# Tuning a minibinder against thioredoxin

The target was thioredoxin from Lachnospiraceae.

Target sequence: MVSLKSEDFENSVLNNNKLVMIDFYAVWCGPCKMVSPIIEEIAEEYKDVCDVFKLDIDVAPDVATKYNVLAVPTIIFFKDGKAVDTIVGAVPKTELVSKIEKYK

Starting binder sequence: SEEDAAEVAELSETQVKLARIFIEVEKEAKDEKDFAERFLERVREVAEAGDEEALKYYNIFPDPASLEKQVAFMRRNLGRLIELLKRLGQ

Here is the predicted structure of the unmutated complex.
């Protein structure tokens, strides 16, 4: 699972023909650490239909601002170069899987 | 301006509420800890009034180890909206 930098965002996310799921996080964020193992499971299980990335909001603050990320963790789904759904906070794996099934 | 009004129209009602709360708490807070605590209490009130988006933020924020950083992060990313509201007298 790749941690994105600002320079990688366009090619990895906007020019991607698959569904993309991005975990916006910060190193100081306790709930982000609880979500991370779930995100890693999904990245492996759904690798054929969804590319999964994470993004440190302190490393790429411009991306966080552009997509109006106001708190961490926040998970944003991208399809066809557009943000199509957002989940704020730590959620169960089943909720993330449900979004993947919806947009895949 | 027309550009300013269009920008506000693209934002959620919750984000506008939170930006106004930042403006109000800024006037009252004594330090960064007090600021974050006052802001959290105001977010709780918005959530209890039925704002589902505010409830999501309220469910994240009460971690004492990260409260100040979460609030500062939100304040930074609402910075444009906060400045717009101050300019519009709102």
């Amino acid at each position: 699972m790749v941690s994105l930098k600002s320079e990688d965002f366009e090619n990895s996310v906007l020019n991607n023909n698959k569904l993309v799921m991005i975990d916006f996080y910060a190193v100081w964020c306790g709930p982000c650490k609880m979500v991370s193992p779930i995100i890693e499971e999904i990245a492996e299980e759904y690798k054929d239909v969804c590319d999964v990335f994470k993004l440190d909001i302190d490393v790429a603050p411009d991306v966080a601002t552009k997509y109006n990320v106001l708190a961490v963790p926040t998970i944003i789904f991208f399809k066809d170069g557009k943000a199509v759904d957002t989940i704020v906070g730590a959620v169960p794996k089943t909720e993330l899987v449900s979004k993947i099934e919806k947009y895949k | 301006s027309e550009e300013d009004a269009a920008e506000v129209a693209e934002l959620s009602e919750t984000q506008v509420k939170l930006a106004r709360i930042f403006i109000e708490v800024e006037k009252e807070a004594k330090d960064e800890k007090d600021f974050a605590e006052r802001f959290l209490e105001r977010v709780r009130e918005v959530a209890e009034a039925g704002d589902e988006e505010a409830l999501k933020y309220y469910n994240i924020f009460p971690d004492p180890a990260s409260l100040e950083k979460q609030v500062a992060f939100m304040r930074r990313n609402l910075g444009r909206l906060i400045e717009l509201l101050k300019r519009l007298g709102q």

Every structure and every shift in binding described here came from computation, and none was checked by experiment.

## Around the target's Trp28 and Leu70

Let us begin with the binder substitutions F61Y, S66F, M74G and L78F, which together were expected to reduce affinity greatly. Tyr61, in helix 4, traded a faint contact with target Ala71 for packing against Pro31, while loop residue 66 extended its reach from target Trp28 to Cys29 and Pro31. In helix 5, Phe78 still met target Leu70, but Gly74 hardly did. Glycine may also have destabilized that helix, outweighing the added aromatic contacts.

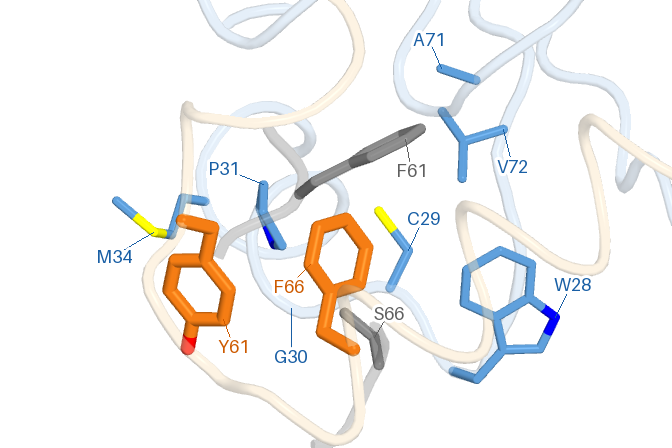
S66F and F61Y near target Trp28, Cys29 and Pro31, with old side chains in gray, new ones in orange and target residues in blue. These views use one predicted model apiece and draw its polar contacts as dashes; some don't hold up in repeat predictions, and the text doesn't count them.

Going back to the starting design, F61V, K69R and L78V were strongly disfavored by the calculation. The binder's Phe61 had grazed target Ala71, Lys69 had rested against target Trp28, and Leu78 against target Leu70. This variant could not be placed reliably, so we can only suspect that the short valines supplied too little nonpolar surface.

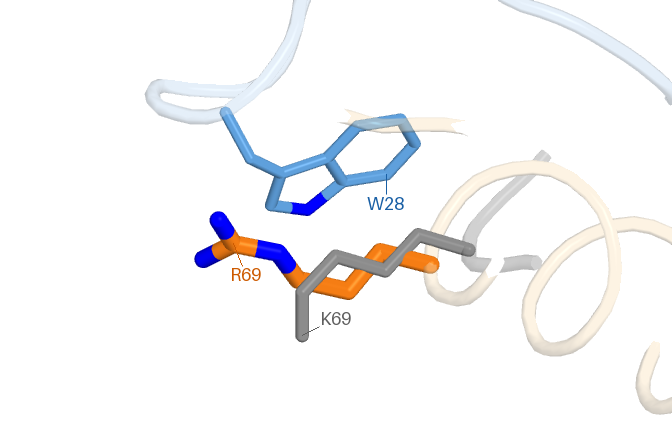
K69R beside target Trp28.

K69M, Q70I and L78K were also expected to reduce affinity sharply, and no dependable binding geometry emerged. The binder's Gln70 had both packed against target Trp28 and hydrogen-bonded to the backbone of Val72. An isoleucine side chain cannot make that bond, and Lys78 brought a charge to a position that had faced the target's nonpolar Leu70.

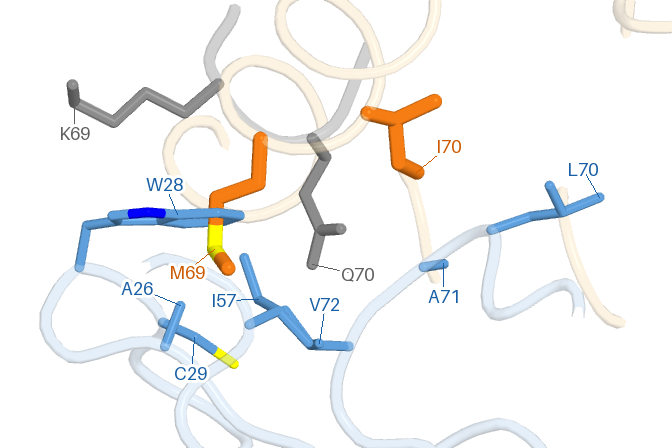
Q70I and K69M, overlaid on the earlier pose, near target Trp28 and Val72.

Next came Q15M, M74A and N77Q, and the calculation favored them. In helix 5, Asn77 had hydrogen-bonded to target Thr65 and the backbone of Val69. Glutamine, one methylene longer, kept those bonds, reached the backbone of target Ala64 and leaned against Leu70. Elsewhere, binder Arg76 gained a salt bridge to target Asp58, and binder Ile60 met target Ala71.

Notice what was given up: Met15, in helix 2, packed against target Asn68 but lost the hydrogen bond to it and the contact with Leu70, which Ala74 now only brushed. The longer amide plausibly helped offset this, although the substitutions were not separated. All three were carried forward as the running best.

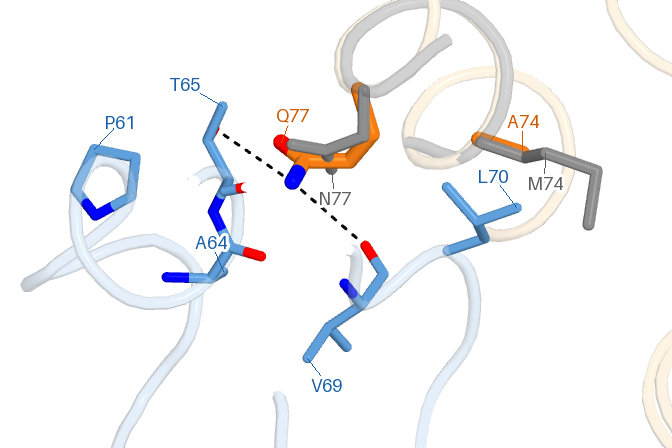
N77Q and M74A beside target Ala64, Thr65, Val69 and Leu70.

## Helix 5 and the surfaces beyond it

On that background, E13D, K33R and G89Q were expected to reduce affinity. These binder positions lay in helix 2, helix 3 and the terminal loop, and none held a lasting contact with the target before or after. The contacts therefore offered no explanation, though aspartate's weaker preference for helices was one possibility.

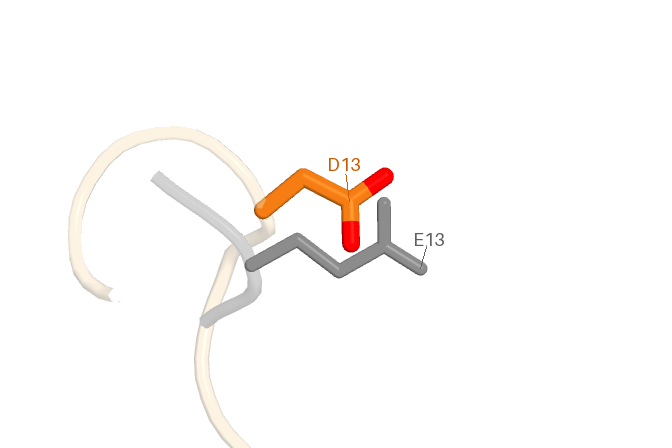
E13D, with no target residue close enough to draw.

The calculation heavily disfavored K69I, R76N, Q77K and L78V, all in helix 5. The original residues had covered target Trp28, paired with Asp58, hydrogen-bonded around Thr65 and packed against Leu70, respectively. There was no trustworthy model of the new contacts, but neutral asparagine cannot form a salt bridge, and lysine cannot reproduce an amide's mix of donor and acceptor.

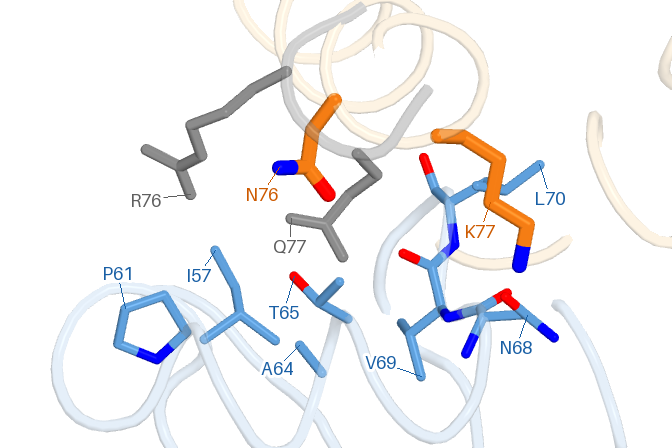
Q77K and R76N, overlaid on the earlier pose, near target Ala64, Thr65 and Val69.

With A65D, E83R and G89Q, predicted affinity was essentially unchanged. Neither the two binder loop positions nor position 83 in helix 5 engaged the target steadily in either form. The new charges seemed to be tolerated there, but the running best stayed as it was.

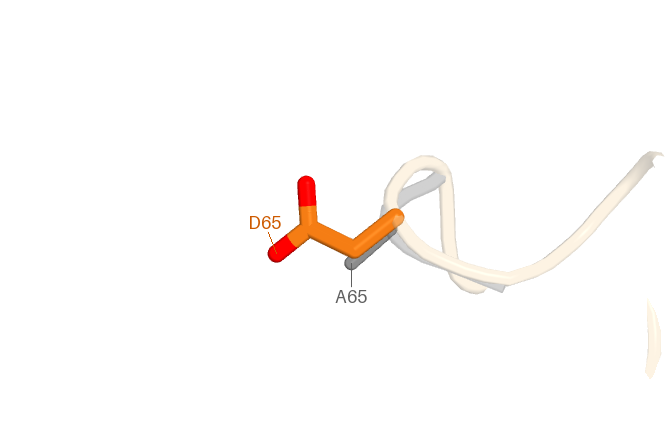
A65D, with no target residue within drawing range.

## Helix 4, helix 5 and the target's Leu70 loop

What about I60Q, K69Y and A74W? They were expected to reduce affinity substantially. Ile60, in helix 4, had covered target Ala71, Val88 and Gly89, a largely nonpolar patch that would suit an amide less well. Tyrosine replaced the lysine lying on target Trp28, and tryptophan may have crowded target Leu70 where alanine had scarcely reached it. Without a reliable complex, these remained inferences.

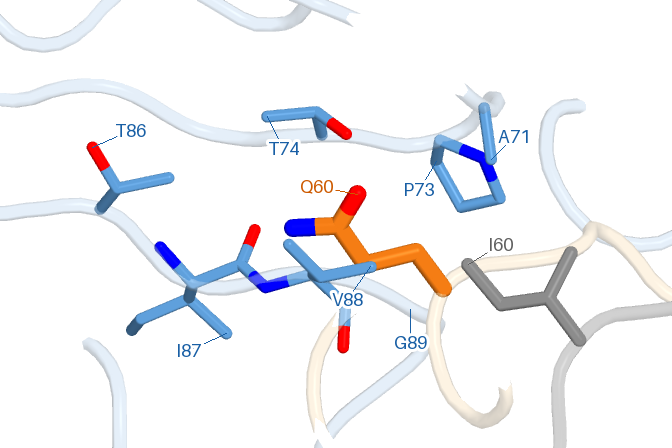
I60Q, overlaid on the earlier pose, near target Ala71, Val88 and Gly89.

The variant carrying Y57F, R76K and L78T was strongly disfavored. Phe57, in helix 4, preserved the tyrosine's contacts with target Leu70, Ala71 and Val88. Lys76, however, lost the salt bridge to target Asp58 and merely skimmed Pro61, while the smaller, more polar Thr78 nearly let go of target Leu70. Those losses seemed a likelier cause than the missing tyrosine hydroxyl.

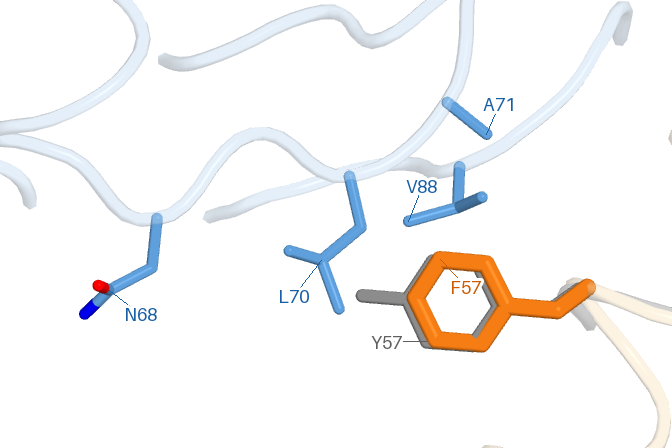
Y57F among target Leu70, Ala71 and Val88.

For A5E, K69H, A74M and Q77K, a large reduction in affinity was expected. Binder position 5, in helix 1, had no stable contact, His69 stayed against target Trp28, and Met74 restored packing with target Leu70. Lys77 still bonded to target Thr65, but exchanged the backbone bonds to Ala64 and Val69 for one to Pro61. Perhaps the identity of those backbone partners mattered more than the recovered packing.

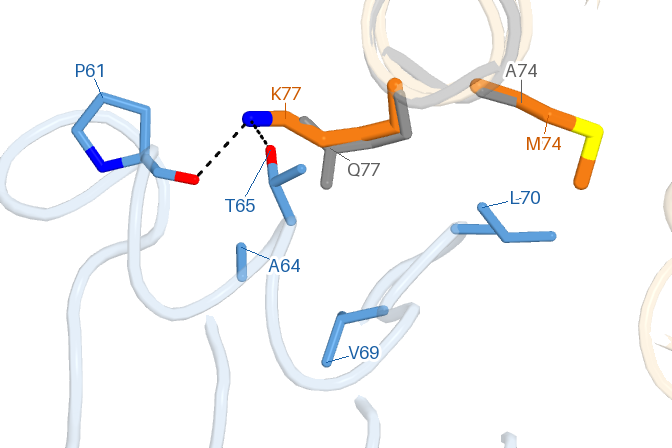
Q77K and A74M near target Pro61, Thr65 and Leu70.

L18H, Q70W and A74I were disfavored by a wide margin. Binder Leu18, in helix 2, and Ala74 had each made only glancing contact with target Leu70, whereas Gln70 had touched target Trp28 and bonded to the Val72 backbone. The new arrangement was too uncertain to read, but replacing that amide while adding bulk one helical turn away may have spoiled the fit.

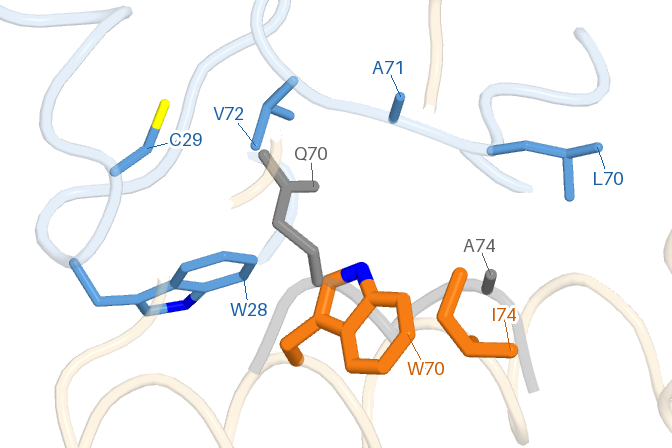
Q70W and A74I near target Trp28, Leu70 and Val72.

Now consider A54F, L67N and Q77N, which were expected to reduce affinity markedly. Returning to Asn77 kept the bonds to target Thr65 and Val69 but gave up the Ala64 bond and this residue's packing with Leu70. That supported the case for glutamine, with a caution. Binder positions 54 and 67, in helices 4 and 5, had no persistent target contact, yet added bulk at one and polarity at the other could have disturbed the binder's own fold.

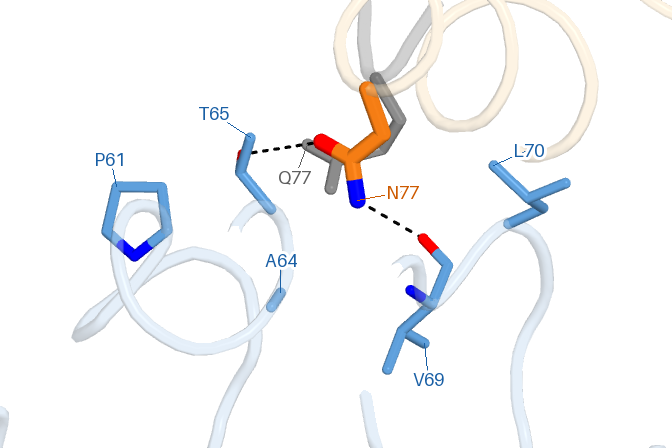
Q77N beside target Ala64, Thr65 and Val69.

The calculation disfavored S66D, F73L and Q77M, though less severely. Asp66 stayed on target Trp28 and added a bond to the Gly30 backbone, and binder Ala74 gained packing and a backbone hydrogen bond with target Leu70. Against that, Leu73 lost the phenylalanine's contacts with target Trp28 and Val69 while picking up Val72, and Met77 offered only packing where glutamine had made hydrogen bonds. The gains apparently repaid only part of the cost.

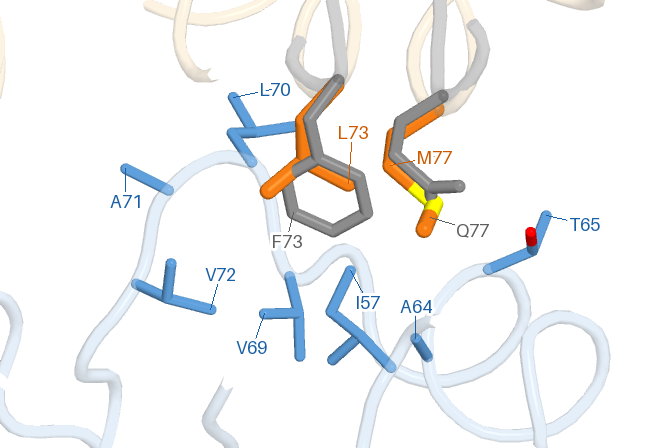
F73L and Q77M near target Ile57, Thr65, Val69 and Leu70.

K69W, Q70G, F73L and A74I, all along helix 5, were expected to reduce affinity steeply. The old side chains had spanned target Trp28, Ile57 and the loop from Val69 to Val72, and their replacements yielded no credible placement. Losing both the amide and the phenyl ring, with a flexible glycine in the helix, probably left this face poorly matched.

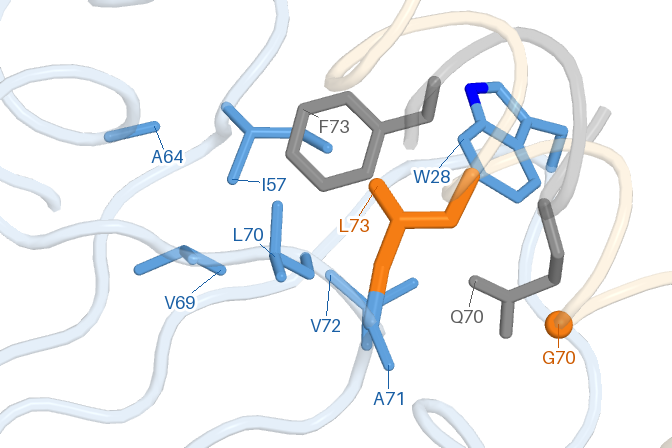
F73L and Q70G near target Trp28, Ile57 and Val72.

I60L, Q70W and A74V were likewise strongly disfavored. Leu60 kept target Gly89 but lost Ala71 and Val88, suggesting that side-chain shape mattered as well as hydrophobicity. Trp70 lay against target Trp28 without the bond to the Val72 backbone, and Val74 still only grazed target Leu70. New packing by binder Met15 and Arg76 did not appear to compensate.

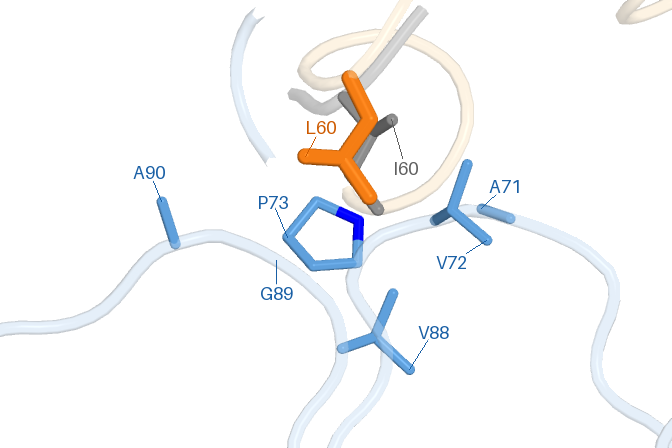
I60L near target Ala71, Val88 and Gly89.

## The periphery of the interface

E2S, A6E, L55E and A72R were expected to enhance affinity, and they entered the running best. Binder positions 2 and 6 sat in helix 1, position 55 in helix 4 and position 72 in helix 5. None contacted the target consistently, before or after, so the interface did not explain the gain. A more polar surface or altered charge pattern might have helped the binder itself.

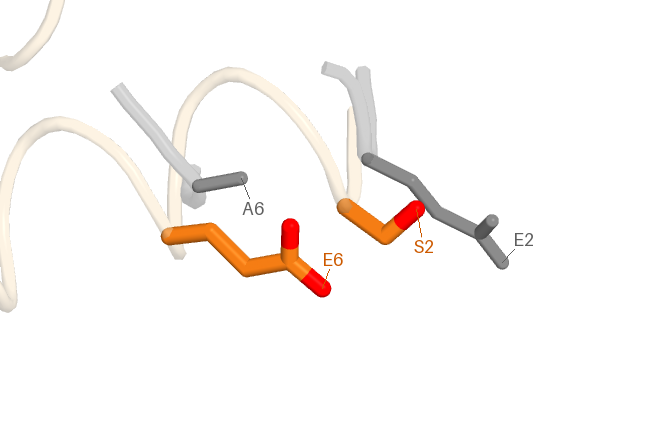
E2S and A6E, with no target residue near enough to show.

Added to that design, L11Y, K33R and P62K were favored by the calculation and were kept. Tyr11, in a binder loop, made a new, faint contact with target Asn68. Arg33 and Lys62, in helices 3 and 4, had no steady target partner, just like their predecessors, and binder Ser66 lost its contact with target Trp28. Again the contacts explained little. Recall, too, that K33R had appeared in a disfavored variant, which shows how little a group's outcome can say about one member.

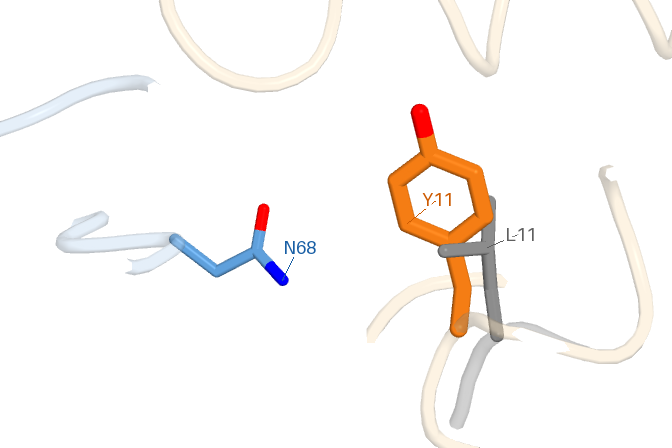
L11Y beside target Asn68.

## The interface as a whole

That variant was the best overall, and it was expected to enhance affinity greatly over the start. It carried Q15M, M74A and N77Q, then E2S, A6E, L55E and A72R, and finally L11Y, K33R and P62K.

Final binder sequence: SSEDAEEVAEYSETMVKLARIFIEVEKEAKDERDFAERFLERVREVAEAGDEEAEKYYNIFKDPASLEKQVRFARRQLGRLIELLKRLGQ

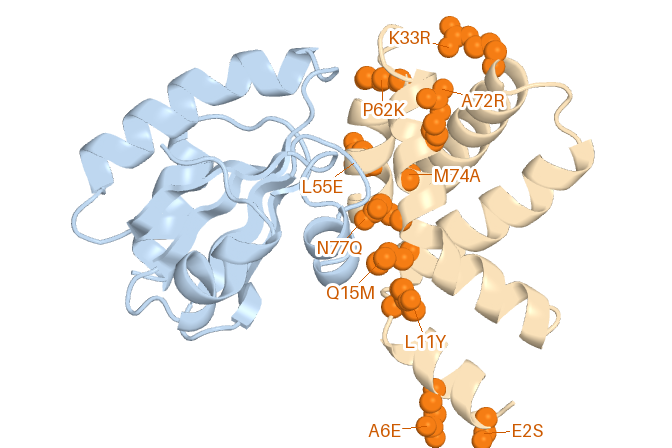
The final complex, with the target in pale blue, the binder in pale orange and side chains that differ from the start as orange spheres.

So what did this target want? In the confidently modelled final interface, its Leu70 was surrounded by binder Met15, Tyr57, Phe73, Gln77 and Leu78. Binder Lys56, Tyr57 and Ile60 covered target Val88, while binder Lys69 and Gln70 lay against target Trp28. The predictions favored designs with aromatic rings at 57 and 73, isoleucine at 60, leucine at 78 and lysine at 69, with a small alanine accepted at 74. They also favored two glutamines that reached the target's backbone: Gln70 to Val72, and Gln77 to Ala64 and Val69, alongside its bond to Thr65.

The predictions disfavored variants that removed those glutamines, replaced Lys69, Arg76 or Leu78, or put glycine into helix 5, and added bulk at the interface did not rescue them. Because substitutions always came in groups, each preference remained an inference. Taken together, the predictions favored preserving the nonpolar packing, choosing amides long enough to reach the target's backbone, and exploring further changes around the periphery.